# Fitting a nanobody to a DUF2442 domain

The site on this DUF2442 domain-containing protein from Cytophagales mixes two kinds of chemistry. Nonpolar side chains such as W41, F78 and I94 lie among the acids E87, D90, D92 and E98, so a binder must cover greasy surface without leaving charged groups unpartnered. All structures here are computed, and each mutation's effect is inferred from those predictions rather than measured.

Target sequence: MKYERIPHITQILKVEPFKVTCLWNTGEVRVKEFEEDLKQWKADDYEMLLSLIDYDTFRYVSVGETGTLQWVNVPVTFTFDGETRTEPLDLDPIVLYETSKPLSAYRLVPVEEAA

Starting nanobody: QVQLQESGGGLVQAGGSLRLSCAASGITLSSILMAWYRQTPGKQRERIAIITKRGSIFYVDSVKGRFTISRDDAKNTMYLQMNSLIPEDTAVYYCNLDPGPWIRGPHFWGRGTQVTVSS

Here is the predicted structure of the unmutated complex.
């Protein structure tokens, strides 16, 4: 059954070159990999997103008030209701959830097994 | 140019039903993330129902089980079926289309349709 409540990120657990591991309100730990997204955003000419290709910019990701990944160091300018606004870049948590993978999709070696 | 037209709002007694429609032109709905928002006076707009490009559907807890989002690709129209309405559902309802991966950015909004639920 699909999860019906709106997913949002509660905590960043790890930031690595172009992937972020997050705890979600669903109780899941999921990994979002951005390498393919960065290629697609470049192909789609989303110039404001391309600053994230620089890991020194990317690494300062945080959880925004809306429960998503935001970059306070990456301003986005847009028009809403006739007004131009500039805000920190933040991504749609629905898109992040749908395109991330559960941590169980990655191989782990239990410590007691190694003993 | 993208144009959005909401319809179907109105006055209904508690326990009743309404079906909202959002007809779109200038954009193909099946290729984009679509949502319904609602807003009560003095509060920020709340995203309450979402259908993604991939067809996944999400609801806030307050409407889950009572509201159903859908789309009709042949009519390029999104719907919100609202059942078991309660006075707390009284709001202006907006359709919203998001062509990009951002939560804030160039979105398309309808003008809104008023729903009033009387006790």
């Amino acid at each position: 059954m699909k999860y019906e409540r709106i997913p949002h990120i509660t905590q960043i657990l790890k930031v690595e070159p172009f992937k972020v591991t997050c705890l979600w309100n669903t109780g899941e730990v999921r990994v979002k990999e951005f390498e393919e997204d960065l290629k697609q955003w470049k192909a789609d000419d989303y110039e404001m997103l391309l600053s994230l290709i620089d890991y020194d910019t990317f690494r300062y990701v945080s959880v925004g008030e809306t429960g998503t990944l935001q970059w306070v160091n990456v301003p986005v300018t847009f028009t809403f209701d006739g007004e131009t606004r500039t805000e920190p870049l933040d991504l749609d948590p629905i898109v992040l959830y749908e395109t991330s993978k559960p941590l169980s999709a990655y191989r782990l070696v239990p410590v007691e097994e190694a003993a | 140019q993208v144009q959005l037209q909401e319809s179907g709002g109105g006055l209904v007694q508690a326990g009743g039903s309404l079906r909202l429609s959002c007809a779109a032109s200038g954009i193909t709905l099946s290729s984009i993330l679509m949502a319904w928002y609602r807003q009560t006076p003095g509060k920020q707009r709340e995203r309450i129902a979402i259908i993604t490009k991939r067809g996944s559907i999400f609801y806030v807890d307050s409407v889950k089980g009572r509201f159903t989002i859908s789309r009709d690709d042949a009519k390029n129209t999104m719907y919100l079926q609202m059942n078991s309405l309660i006075p707390e559902d009284t709001a202006v309802y907006y359709c919203n289309l998001d062509p990009g991966p951002w939560i804030r950015g160039p979105h398309f909004w309808g003008r809104g349709t008023q729903v009033t639920v009387s006790s």

Numbering runs sequentially along each chain rather than by an antibody scheme. Every mutation is in the nanobody, and each step is compared with the template, the best design so far.

## 1. Y59W+P106Q

Y59W+P106Q is predicted to be severely damaging. Y59 in CDR2 only grazes the target's E4, R5 and I6, and P106 in CDR3 brushes its F78. The variant has no reliable pose, which such faint contacts do not explain.

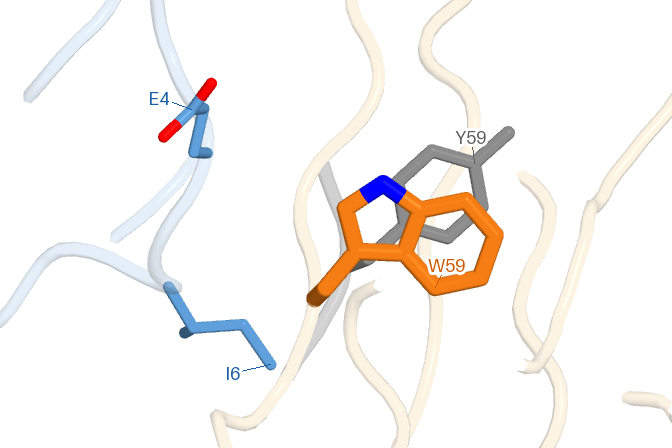
Y59W beside target E4 and I6, with the old side chain gray, the new one orange and target residues blue. Throughout, dashed lines are the polar contacts of just the one model drawn; some don't hold up in repeat predictions, and the text doesn't count them.

## 2. L33A+I57Y

This pair is computed to be highly unfavorable. L33 in CDR1 lies at the edge of target D92 and V95, and I57 in CDR2 skims target K2 and Y3. With one side chain shrunk and the other enlarged, no dependable complex emerges, and either could be responsible.

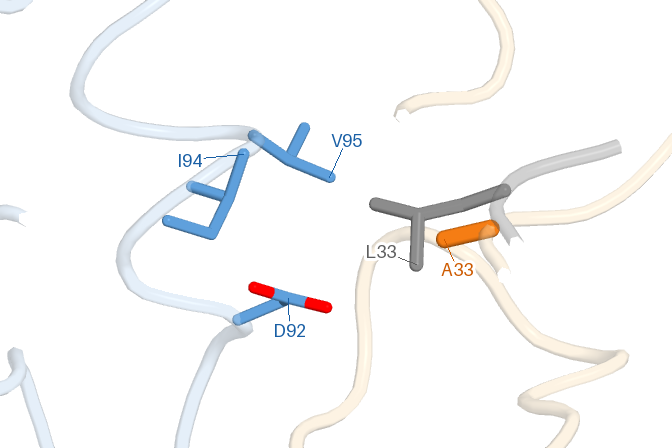
L33A with target D92, I94 and V95.

## 3. T52Y+G105M

Together, T52Y and G105M are predicted to impair binding sharply. T52 in CDR2 hydrogen-bonds to the target's E98, while G105 in CDR3 just reaches its F78. Both replacements are much bulkier and may crowd the interface, though no trustworthy pose is available to check.

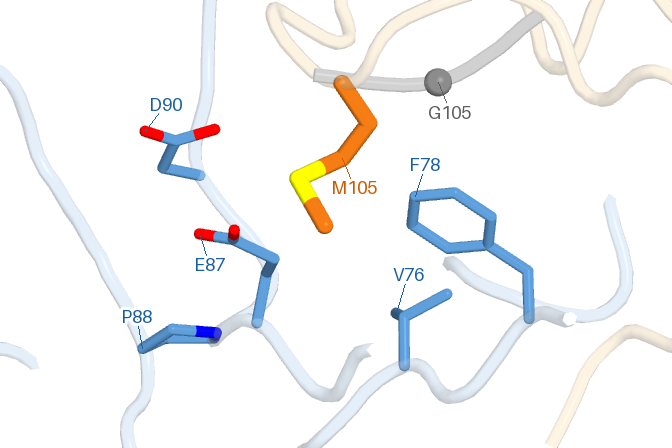
G105M near target V76, F78 and E87.

## 4. R54N+G100P

R54N+G100P is predicted to improve binding and becomes the template. In CDR2, R54 gives up its packing and backbone hydrogen bond with target E98, which N54 hardly touches. In CDR3, P100 takes over from P99 a backbone hydrogen bond to target Y46.

The backbone pairing with target D92 likewise passes from P101 to W102, whose side chain leaves target Y46 for V95, and L33 now rests on target I94. Proline restricts backbone motion and may settle the loop in this arrangement, but neither mutation is tested alone.

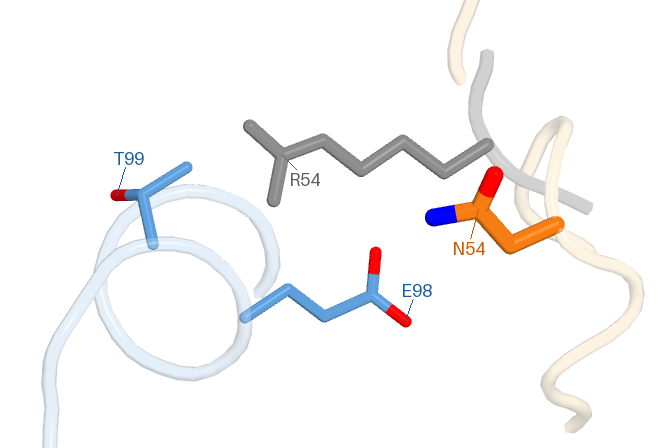
R54N beside target E98 and T99.

## 5. N54L

N54L is computed to be unfavorable. Leucine packs against target E98 more closely than asparagine does, yet it cannot hydrogen-bond through its side chain. Covering a carboxylate with hydrocarbon may cost more than the contact returns.

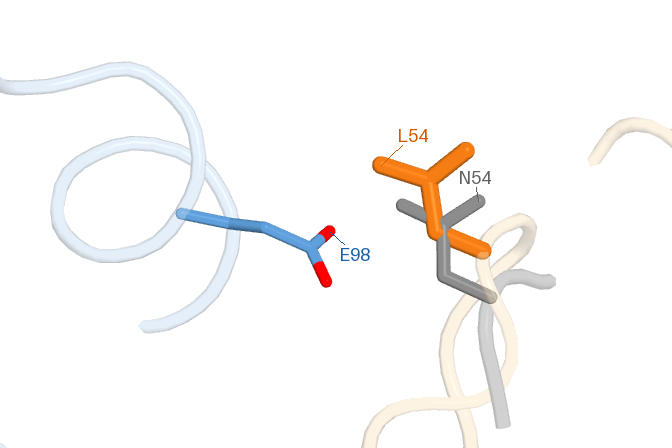
N54L next to target E98.

## 6. I57F+P101E

A steep drop in binding is predicted for I57F+P101E. I57 merely brushes target E4, but P101 in CDR3 nestles against target W41, Y46 and L49. Glutamate suits that nonpolar patch poorly and could explain the loss of a reliable pose, although I57F may contribute.

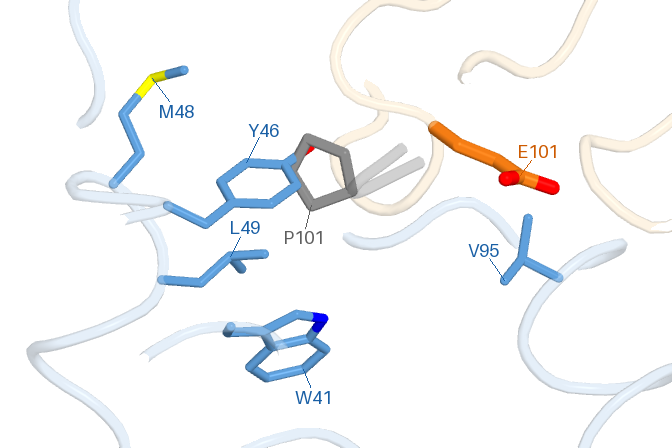
P101E among target W41, Y46, M48 and L49.

## 7. L33F

L33F is predicted to diminish binding. Leucine contacts target I94, whereas phenylalanine also reaches V95 and E98 on the same helix. More contact need not mean a better fit, and the ring may crowd this spot.

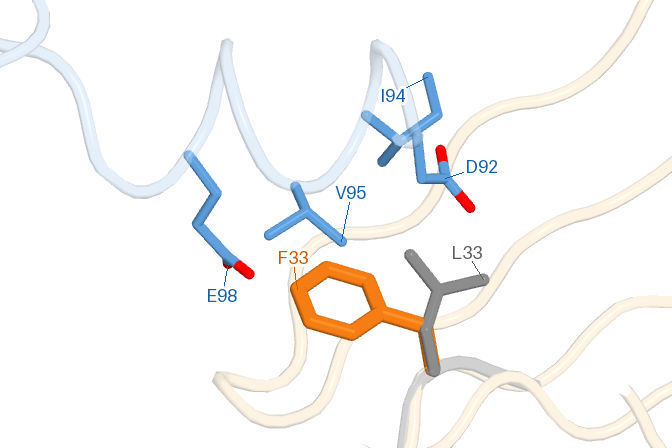
L33F against target I94, V95 and E98.

## 8. T52S+P106L

T52S+P106L is predicted to be advantageous, and both mutations join the template. S52 keeps the hydrogen bond to target E98 while shedding threonine's packing, and N54 now packs on and hydrogen-bonds to that glutamate. L106 lightly touches target M48, where proline had no steady partner. Losing a methyl group may let CDR2 gather around E98, but the credit belongs to the pair.

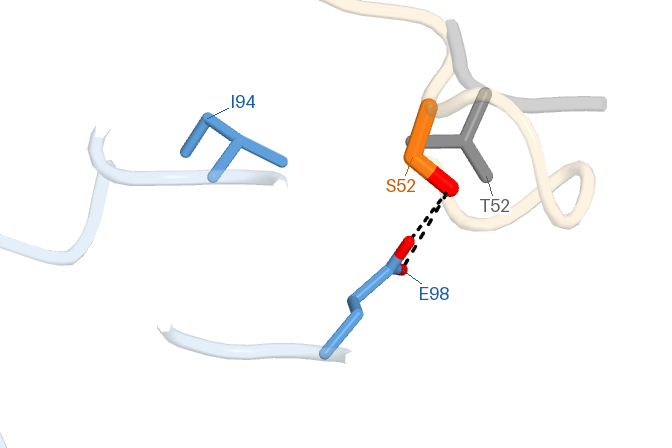
T52S with target I94 and E98.

## 9. P101K

On its own, P101K is predicted to be very damaging. Proline's packing on target W41, Y46 and L49 gives way to a complex that cannot be placed with confidence. With step 6, this suggests that the position needs proline's nonpolar ring or rigid backbone, and that neither charge suits it.

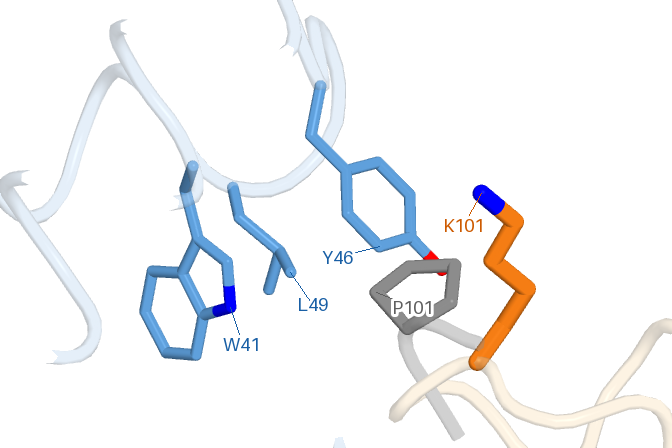
P101K facing target W41, Y46 and L49.

## 10. K53L+G105R

The combination is computed to be unfavorable. L53 in CDR2 packs on target V95, as lysine did, and R105 adds packing on target F78 and a salt bridge to E87. However, S56 loses its hydrogen bond to target E98, Y59 loses its backbone pairing with target E4, and the binder's D61 approaches that like-charged residue. These costs may outweigh the new bridge.

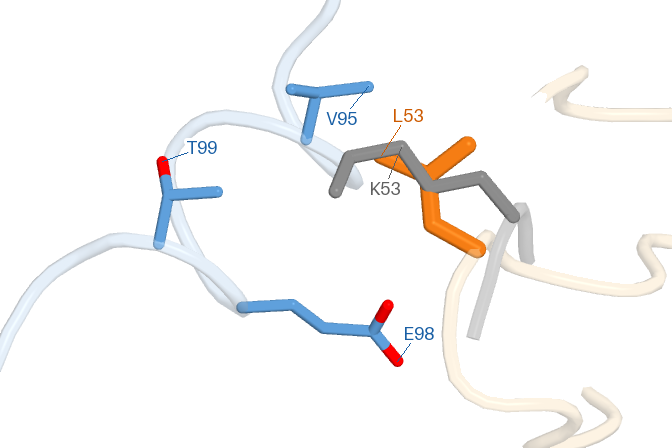
K53L near target V95, E98 and T99.

## 11. W102R

W102R is predicted to impair binding greatly. Arginine keeps both the backbone bond to target D92 and the contact with V95, though N54 loses its hold on target E98. These changes seem small for such a penalty, so the broad indole ring may cover V95 in a way a flexible, charged chain cannot.

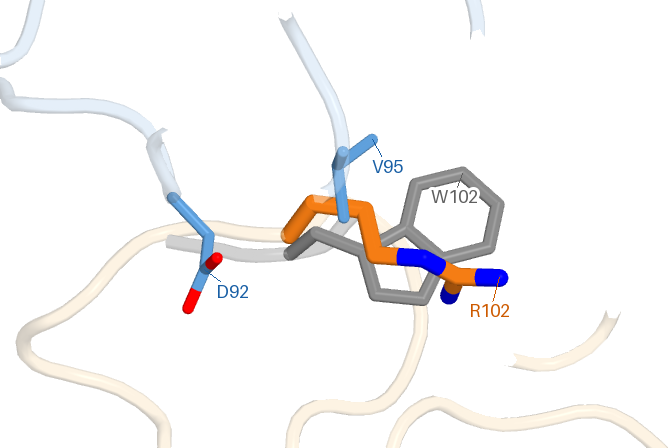
W102R with target D92 and V95.

## 12. L33G

L33G is computed to be strongly unfavorable. It removes the side chain that rests on target I94, and no credible pose remains. Taken with L33F and the pair containing L33A, this points to a need for a nonpolar group of about leucine's size.

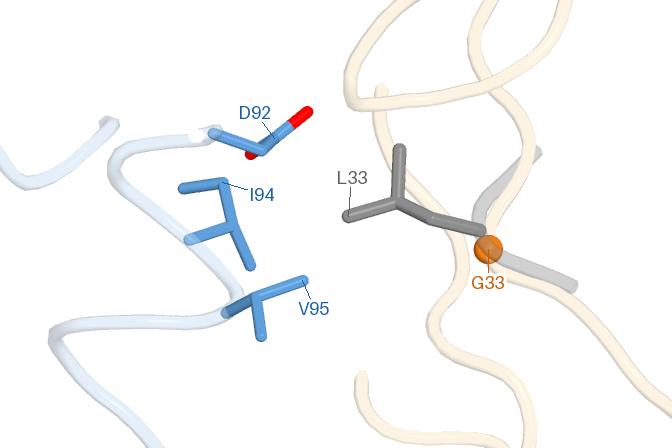
L33G laid onto the earlier design's pose, with target D92, I94 and V95.

## 13. S56K+D98S

S56K+D98S is predicted to be tolerated, with no clear gain, so the template stands. K56 in CDR2 only grazes target E98, losing serine's hydrogen bond. In CDR3, S98 ends the close approach between the binder's D98 and the target's D92. The lost bond and the relieved repulsion may cancel, or both may matter little.

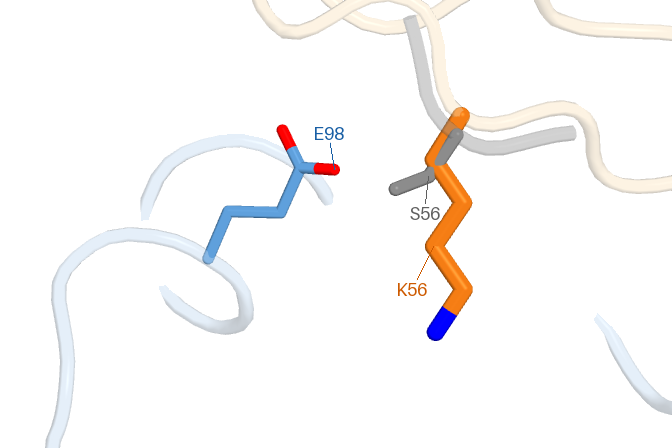
S56K beside target E98.

## 14. K53L+W102G

This pair is predicted to diminish binding drastically. G102 keeps the backbone bond to target D92 but no longer covers V95. L53 gains contact with target E98, while S56 and Y59 lose the same hydrogen bonds as in step 10. The deeper fall here fits an important role for tryptophan's side chain, as W102R suggests.

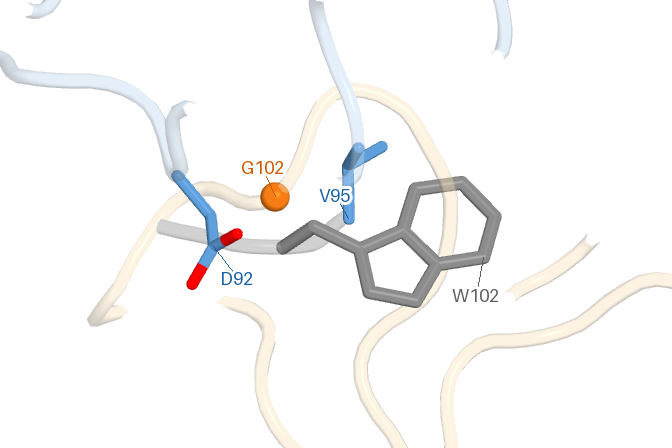
W102G by target D92 and V95.

## 15. F58Y+D98K

F58Y+D98K is computed to be about neutral and is not carried forward. Y58 in CDR2 preserves the packing on target I6, P7 and I94 and adds a hydrogen bond to E98. K98 turns repulsion with target D92 into a salt bridge. The contacts do not explain why these apparent gains bring no benefit.

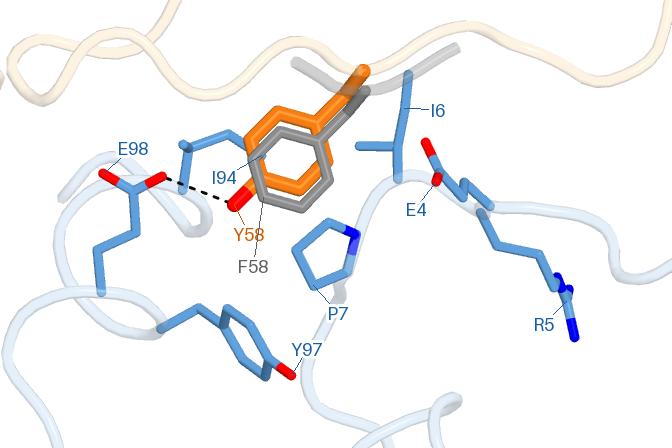
F58Y among target I6, P7, I94 and E98.

## 16. G105A

G105A is predicted to boost binding and enters the template. Glycine barely reaches target F78, but alanine's methyl group packs on both V76 and F78 on the target's strand surface, and L106 settles against target M48. A small nonpolar group seems to fill the gap without the bulk of methionine or arginine, each tried only in a pair.

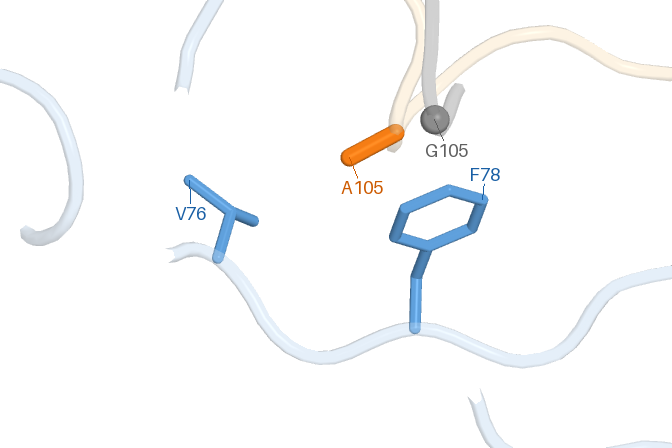
G105A against target V76 and F78.

## 17. D98Y+R104Y

A heavy loss of binding is predicted for D98Y+R104Y. Y98 hydrogen-bonds to the backbone of target D92, but Y104 in CDR3 forfeits arginine's salt bridges to target E87 and D90, and L106 leaves target M48. Since position 98 accepts other changes in steps 13 and 15, the missing bridges are the likelier cause.

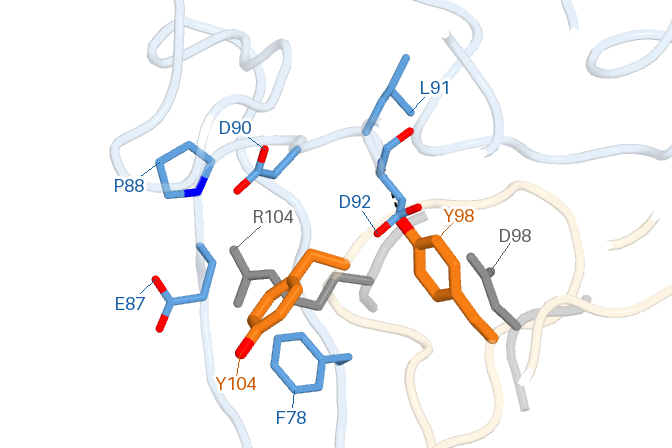
R104Y and D98Y near target E87, D90 and D92.

## 18. F58R+D98K

F58R+D98K is predicted to be extremely damaging. In the template, F58 lies on target I6, P7 and I94, while the variant has no convincing pose. D98K is tolerated alongside F58Y in step 15, so the probable cause is replacing an aromatic ring with a charged chain on this nonpolar patch.

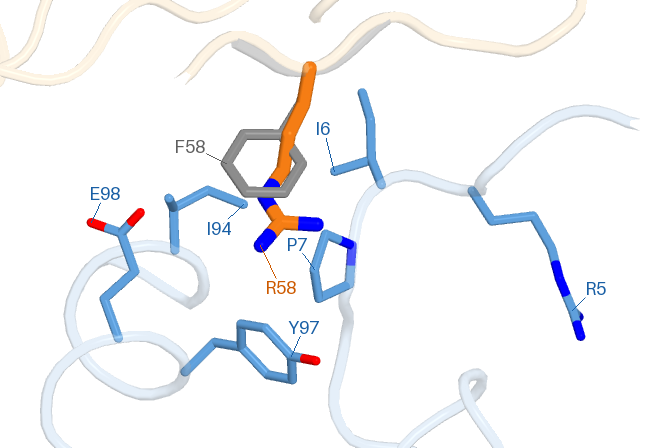
F58R laid onto the earlier design's pose, with target I6, P7 and I94.

## What this target wants

The best design is the template from step 16, carrying T52S+R54N+G100P+G105A+P106L. It is predicted to bind far better than the starting nanobody, with a confidently modelled interface.

Final nanobody: QVQLQESGGGLVQAGGSLRLSCAASGITLSSILMAWYRQTPGKQRERIAIISKNGSIFYVDSVKGRFTISRDDAKNTMYLQMNSLIPEDTAVYYCNLDPPPWIRALHFWGRGTQVTVSS

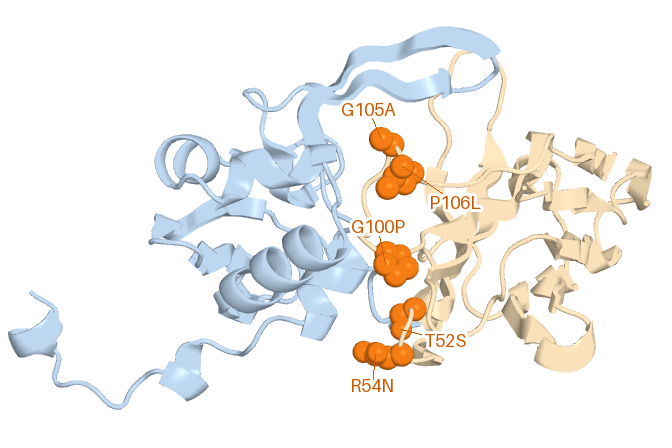
The final complex, with the target pale blue, the binder pale orange and side chains that differ from the start as orange spheres.

The predictions favor well-fitted nonpolar side chains on the target's greasy patches: leucine at 33 on I94, an aromatic ring at 58 on I6, P7 and I94, proline at 101 on W41, Y46 and L49, tryptophan at 102 on V95, and alanine at 105 on V76 and F78. P100 and L106, each gained as part of a pair, meet target Y46 and M48.

For the acids, they favor small hydrogen-bonding residues at 52, 54 and 56 around target E98, and arginine at 104 bridging target E87 and D90. The framework keeps R45 and R47 paired with target D81 and D92, and W109 on target F80, though none of these is varied.

The predictions argue against charge at 58, 101 or 102, leucine at 54, and shrinking or enlarging L33. Position 98 appears permissive, and an added contact or salt bridge does not by itself make a design better.